Mutating a minibinder against an NADPH-dependent oxidoreductase

The target is an NADPH-dependent oxidoreductase from the PVC group of bacteria, possibly a single domain of the full protein.

Target sequence: MKRSLAILGSARSDGNTAGALARLVHDLPCDVVDLAALELAPFSYVRDYRDDDPFLPLVERIVEAPLTILATPVYWYSYSTSMKTFVDRFTDLLFWHKPLGRRLRGCAFALLSTGSGPEPAALLNETFDSFCGYLGIRNLGTIYAAENGPFHPDSPVERIRAYIRQNAGAS

The starting binder, 83 residues long: MSLLERFLERYRRENGITDPGSPAYSLYKQLDFNAPPTDDPEESLAILRERLDFFRRKSSAPNAGEIADAAEAAFLRYIEAEQ

Predicted starting complex, target first:
Amino acid sequence: MKRSLAILGSARSDGNTAGALARLVHDLPCDVVDLAALELAPFSYVRDYRDDDPFLPLVERIVEAPLTILATPVYWYSYSTSMKTFVDRFTDLLFWHKPLGRRLRGCAFALLSTGSGPEPAALLNETFDSFCGYLGIRNLGTIYAAENGPFHPDSPVERIRAYIRQNAGAS
Amino acid sequence: MSLLERFLERYRRENGITDPGSPAYSLYKQLDFNAPPTDDPEESLAILRERLDFFRRKSSAPNAGEIADAAEAAFLRYIEAEQ
């Protein structure tokens, strides 16, 4: 059984994003990686990372997953700090780890974002779409949940859940 | 190196595309990352055009169209010369 992957940008900052993610992937074959539990270094032009920096191992899991979900609260129209740190590290894949990075081409990603208002984070959604497009990643859609609220009615929740389920046994 | 990768290395050097903050550099890196592993000119050109369309849609540079057109024209000349 192939398990999808969810990257949680801040499980301990507000609990709302973690809760929305849990609801999204309830009873689905999807593992959650909490960035707060990782010592992920910010992007560095001189590559002064620790030998046990978790970025590259995490990318190796991502390229094997049927779907990768990025889950983040919306802070100032954008990703959380931890999620932005993770996204910035994809720069390494353009220069120094190109064979691994190129395995992202055709991989499927989705975004789950959470915020205080009822409306989706249009600017963040566009940023995510550009990130996916630049790397050749398939953007399967963006899902939004207001704090303590249901998923936005335009969010492709059932399509994403079906995708995770259907690709769990696929080769 | 694939056909598109060889072209891009030469194109970057010959056009002095060295400023990582420039739109031309951003296009270069995107094309290089997405270059197909093929020496077939038709296949390479199709991918190039797709990536140039992405660049035109997403770039905020006022001359994005000119940058994309120049890269396409240069690639067409390159594959003609490689015959």

The site is mostly helical. The target offers hydrophobic surface at L94, F95, Y134 and L135, positive charge at K98, R102 and R105, exposed backbone from G133 to G136, and a polar stretch at E126, D129 and S130. The binder meets it mainly through helices 2 and 3. All structures and outcomes here are computational predictions, not experimental measurements. Each candidate is built on, and compared with, the best design so far, called the parent. All mutations are in the binder.

Candidate 1. With L4E, S26R and K29R, the modelled interface is essentially unchanged, and the starting design remains the parent. On helix 2, R29 copies the lysine, hydrogen bonding to the backbone of target L94 and resting against F95. Position 26 only grazes target Y134 either way, and position 4 on helix 1 makes no lasting contact. Binder K58 loses its salt bridge to target E126 at no evident cost.

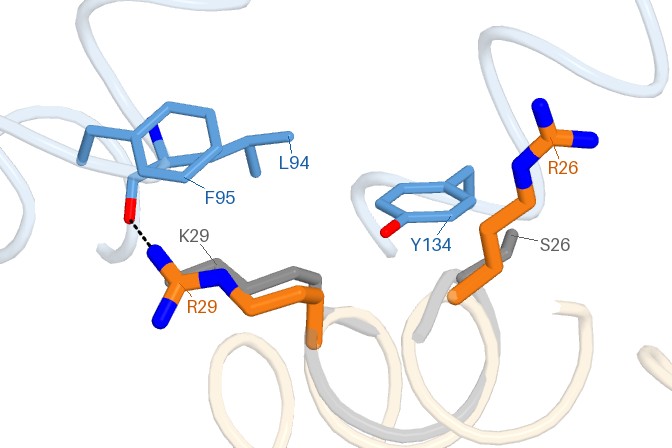
K29R and S26R near target L94, F95 and Y134, with old side chains in gray, new ones in orange and target residues in blue. Each close-up shows one of several predicted models, with close polar atoms joined by dashes; the text goes by what most predictions agree on, which may be fewer bonds.

Candidate 2. F33M, N34I and F54Y make the modelled interface deteriorate sharply, and all are dropped. In the parent, F33 on helix 2 lies against target L94, G101, R102 and L135, its neighbour N34 hydrogen bonds to the backbone of target Y134, and F54 on helix 3 covers target S130, G133 and Y134. The candidate cannot be placed reliably, so its contacts are unknown. Isoleucine cannot make the asparagine's side-chain hydrogen bond, but any of the three mutations could be responsible.

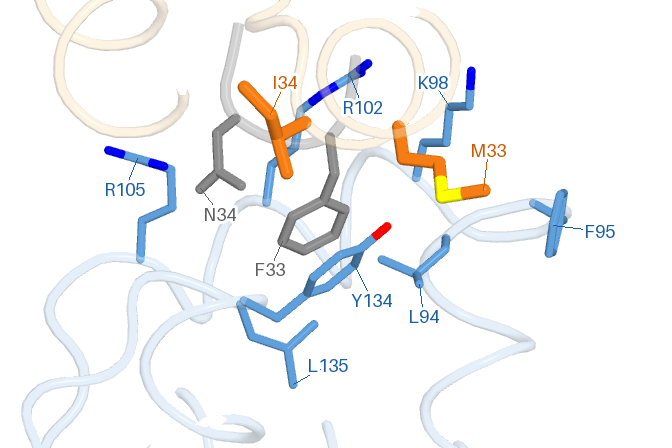
F33M and N34I among target L94, R102, R105, Y134 and L135.

Candidate 3. E5K is paired with F33V, and the modelled interface deteriorates severely, so the parent stays. No dependable binding mode emerges. E5 on helix 1 normally forms a salt bridge with target R102, which a lysine would probably repel. Valine also shortens the reach of position 33, and the two effects cannot be separated.

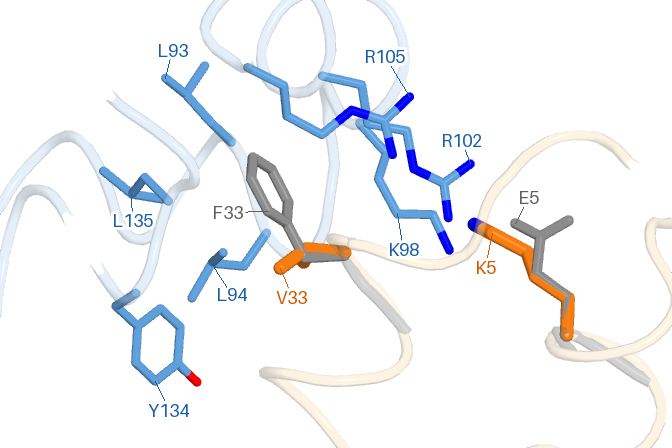
F33V and E5K, superimposed on the parent's pose, with target L94, K98, R102 and L135.

Candidate 4. K58E alone causes the modelled interface to deteriorate and is discarded. The lysine on helix 3 forms salt bridges with target E126 and D129 and hydrogen bonds to S130. With glutamate, the binder's placement becomes uncertain, plausibly because a negative charge now faces an acidic patch.

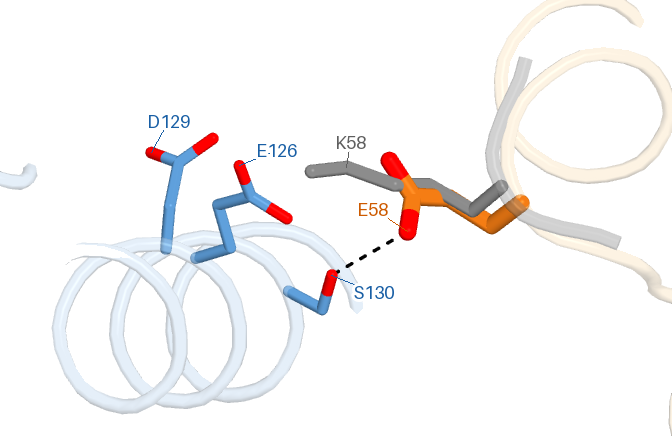
K58E beside target E126, D129 and S130.

Candidate 5. The mutations are F33A and I47V, and the modelled interface improves, making this the new parent. A33 only brushes target L94 and R102, giving up the ring's packing, and the backbone hydrogen bonds from binder positions 33 and 35 disappear, as does the K58 bridge to target E126. In exchange, V47 on helix 3 meets target R105, where isoleucine made no steady contact. Target R102 gains packing from binder E5 and a salt bridge from binder D32, although binder K29 now sits near the like charge of target K98. The binder seems to settle differently against the basic patch, but neither mutation can be credited alone.

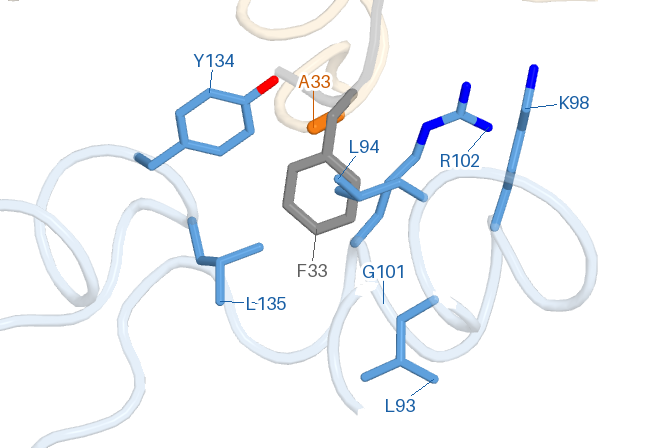
F33A with target L94, G101, R102, Y134 and L135.

Candidate 6. Under Q30F and F54Y, the modelled interface deteriorates greatly, and neither is kept. The parent's Q30, on helix 2, and F54 both lean on target Y134, with F54 also touching G133. The candidate has no trustworthy placement. A new ring at 30 or a hydroxyl at 54 may crowd this surface, though neither is tested alone.

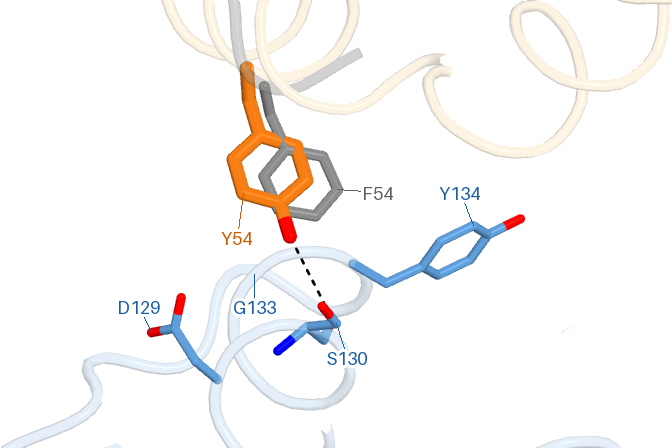
F54Y next to target D129, S130, G133 and Y134.

Candidate 7. Combining D32I, R51L and K58H makes the modelled interface deteriorate badly, leaving the parent in place. D32 on helix 2 ordinarily pairs with target K98 and R102, R51 on helix 3 hydrogen bonds to the backbone of target G133, and K58 pairs with target D129. No reliable complex is predicted, perhaps because so much polar anchoring goes at once.

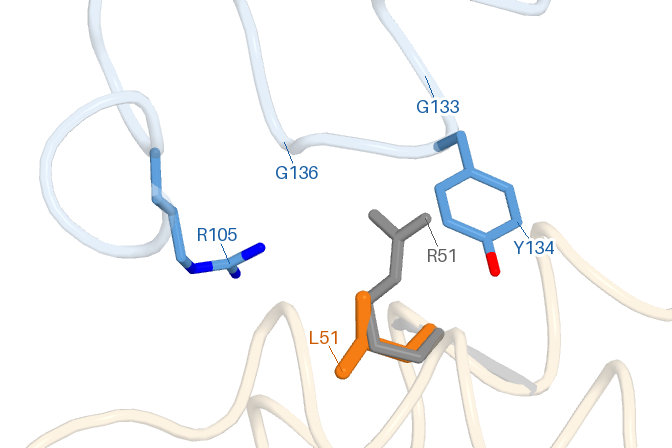
R51L, overlaid on the parent's pose, with target R105, G133, Y134 and G136.

Candidate 8. A35D comes with F54M, and the modelled interface deteriorates markedly, so both are rejected. The parent's loop residue A35 only skims target R102, while F54 lies on target G133 and Y134. Flexible methionine may replace a flat ring poorly, or aspartate may disturb the loop, but without a credible placement these remain guesses.

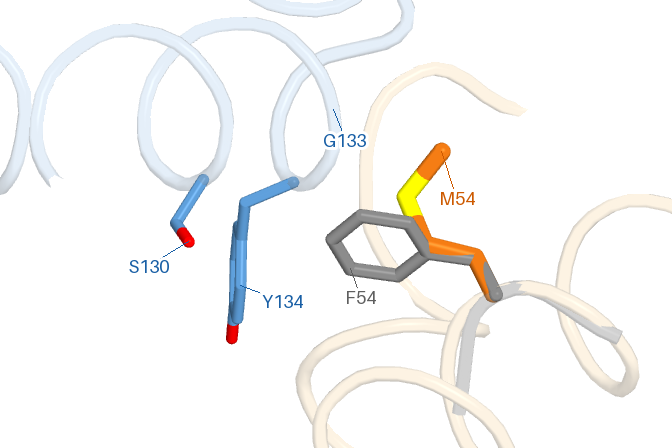
F54M, laid over the parent's pose, near target S130, G133 and Y134.

Candidate 9. After S26T, A33V and E50L, the modelled interface deteriorates steeply, and the parent is retained. S26 and A33 have only glancing contacts, whereas E50 on helix 3 forms a salt bridge with target R105. The new contacts cannot be determined. Losing that bridge is one possible cause, and another is valine at 33, since β-branched residues tend to suit helices poorly.

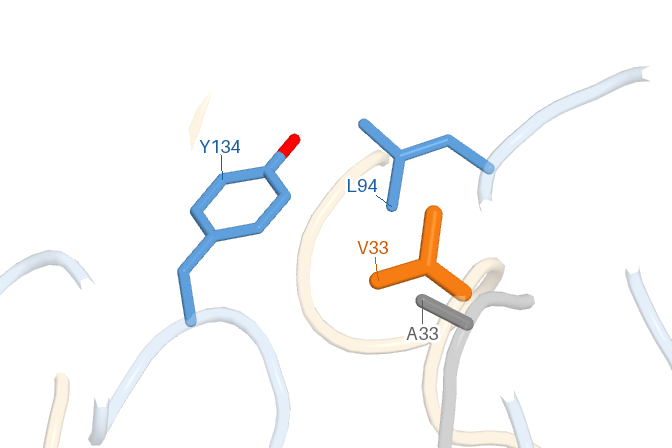
A33V alongside target L94 and Y134.

Candidate 10. With the single mutation Q30L, the modelled interface improves, and this becomes the parent. Leucine rests on target Y134 just as glutamine does, and a nonpolar side chain probably suits that aromatic surface better. Nearby, binder K29 gains packing against target L94 and binder A35 against target R102, while binder K58 loses its packing against target S130.

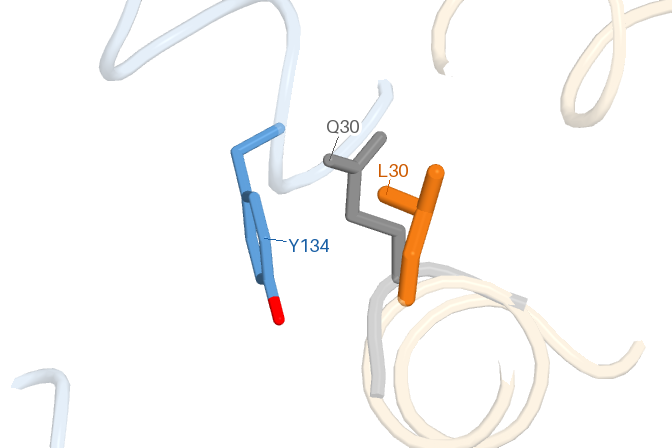
Q30L beside target Y134.

Candidate 11. P62A makes the modelled interface deteriorate and is set aside. Neither residue at this loop position holds a contact with the target, yet binder K29 and A35 lose their packing against target L94 and R102, respectively. Proline may stiffen the loop, but direct contacts do not explain the result.

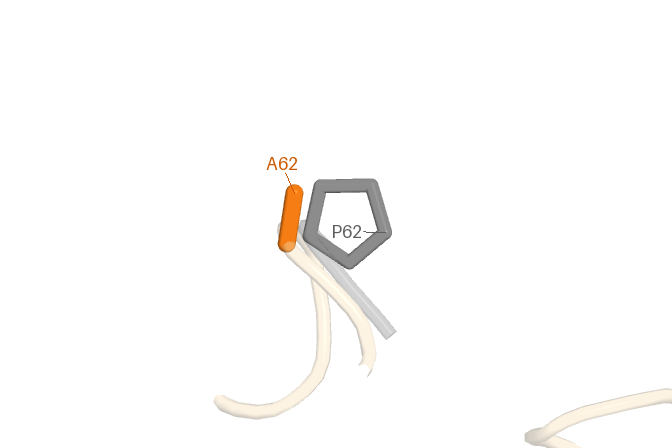
P62A, with no target residue near enough to be drawn.

Candidate 12. When E5Q and K29R go in together, the modelled interface deteriorates sharply, and the parent stands. Q5 still touches target R102 but has no salt bridge. R29 keeps the hydrogen bond to target L94 and the contact with F95, but stops packing against L94. Binder D32 and A35 also lose packing, though N34 gains a hydrogen bond to the backbone of target G136. K29R was tolerated in candidate 1, which casts suspicion on the lost charge at 5, although that was a different parent.

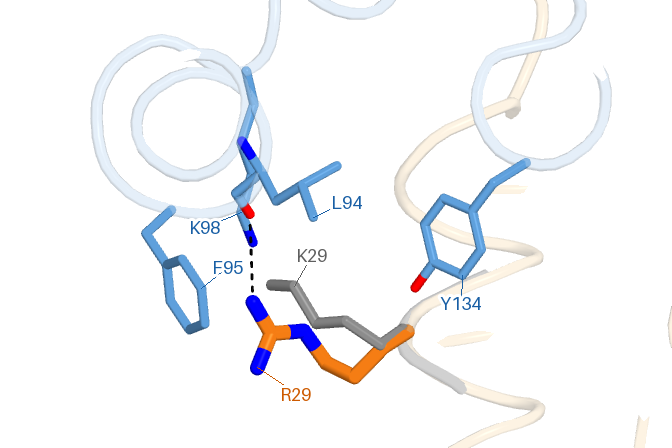
K29R with target L94, F95, K98 and Y134.

Candidate 13. D32P is tried alone, and the modelled interface deteriorates drastically, so aspartate stays. D32 forms salt bridges with target K98 and R102, and its backbone hydrogen bonds to R102. Proline leaves no well-defined complex, probably because it removes the charge, distorts helix 2, or both.

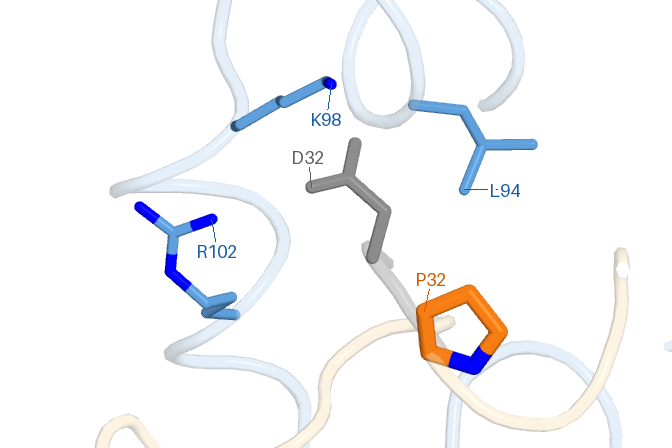
D32P near target L94, K98 and R102.

Candidate 14. With K29M, R51Q and P62A, the modelled interface improves, and all three pass into the new parent. M29 gives up the hydrogen bond to target L94 but still lies against L94 and F95, without placing a positive charge near K98. Q51 keeps the hydrogen bond to the backbone of target G133, loses the one to Y134, and now hydrogen bonds to R105, where arginine presented a like charge. Binder N34 and V47 gain packing against target R105, and N34 bonds to the backbone of target G136. Relief of repulsion is a reasonable but unisolated explanation. P62A still touches nothing and was unfavorable alone, so it may simply be a passenger.

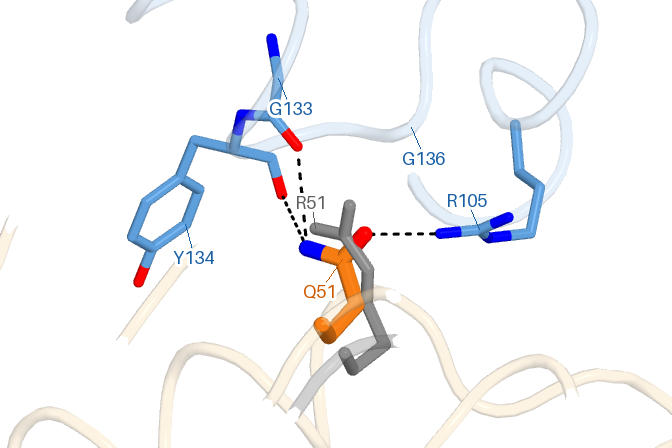
R51Q among target R105, G133, Y134 and G136.

Candidate 15. L30E, D32S and N34M cause the modelled interface to deteriorate heavily, and none is carried forward. The binder's position becomes uncertain. The mutations put a charge where leucine meets target Y134, remove the acid facing target K98 and R102, and take away the amide that bonds to target R105 and the backbone of Y134 and G136. Any of these could contribute.

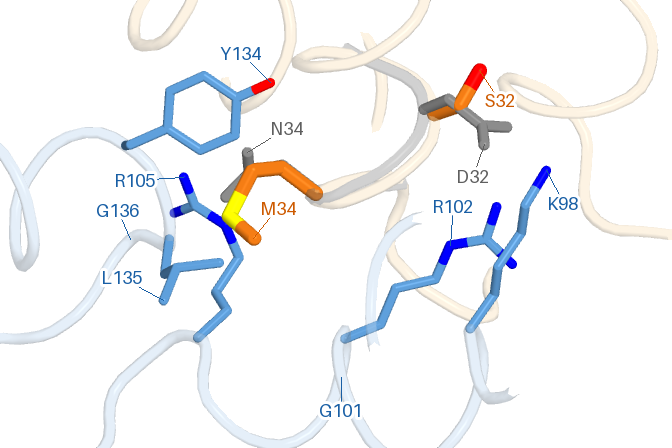
N34M and D32S, placed on the parent's pose, with target K98, R102, R105, Y134 and G136.

Candidate 16. E5D leaves the modelled interface about the same, and the parent keeps its glutamate. The shorter acid preserves the salt bridge with target R102, although neither it nor binder A35 now packs against that arginine. Charge appears to matter more than length here.

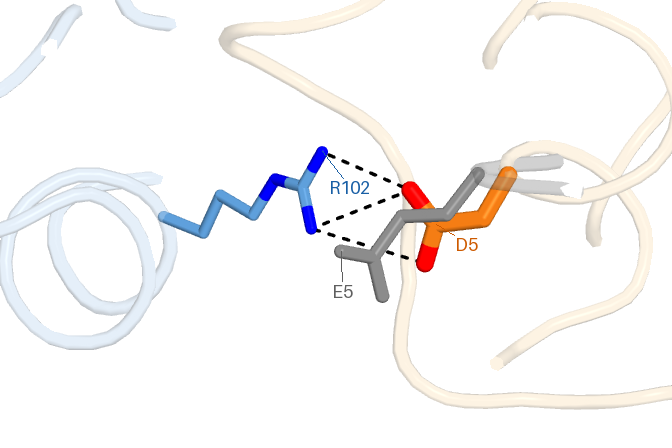
E5D beside target R102.

Candidate 17. The mutations are M29Q, L30A and E50M, and the modelled interface deteriorates greatly, so they are dropped. Q29 leaves target L94 and F95 to hydrogen bond with Y134, A30 still touches Y134 with a smaller side chain, and M50 loses the salt bridge to target R105. Binder N34 and Q51 also lose their hydrogen bonds to R105. A new backbone bond from N34 to that arginine, and salt bridges from binder K58 to target E126 and D129, apparently fail to compensate.

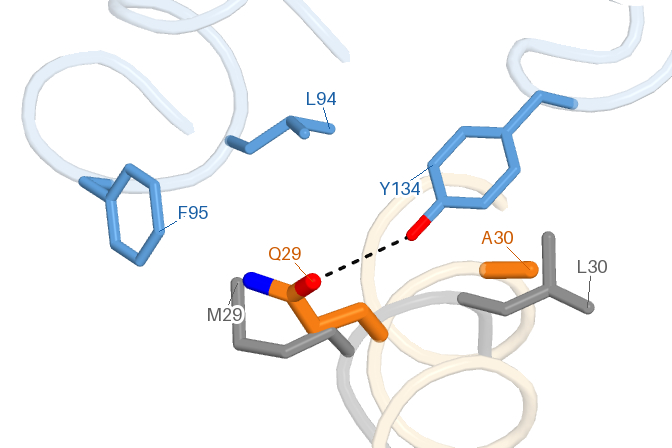
M29Q and L30A with target L94, F95 and Y134.

The best design overall is candidate 14, whose confidently modelled interface is greatly improved over the start. It carries K29M, Q30L, F33A, I47V, R51Q and P62A.

Final sequence: MSLLERFLERYRRENGITDPGSPAYSLYMLLDANAPPTDDPEESLAVLREQLDFFRRKSSAANAGEIADAAEAAFLRYIEAEQ

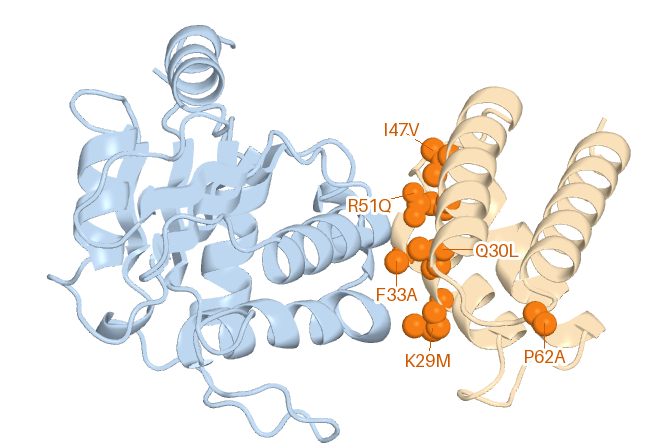
The whole final complex, with the target in pale blue, the binder in pale orange and side chains that differ from the start as orange spheres.

Against this target, the predictions favor nonpolar side chains on the hydrophobic patch: binder M29 on target L94 and F95, L30 on target Y134, and F54 across target S130, G133 and Y134. Of the gains, only Q30L is isolated. Around the basic patch they favor acids, with binder E5 or D5 facing target R102, D32 facing target K98 and R102, and E50 facing target R105. Neutral amides at binder 34 and 51 link target R105 to the nearby backbone, while binder A35 and V47 add packing against the arginines. Position 33 does not need a ring, as alanine serves alongside V47, and position 58 favors lysine over glutamate near target S130 and the neighbouring acids.

The predictions argue against proline at 32 and glutamate at 58. More tentatively, since the evidence comes from combined mutations, they also disfavor positive charges beside the target's basic residues, stripping away the binder's interface acids or N34, valine or methionine at 33, and tyrosine or methionine in place of F54.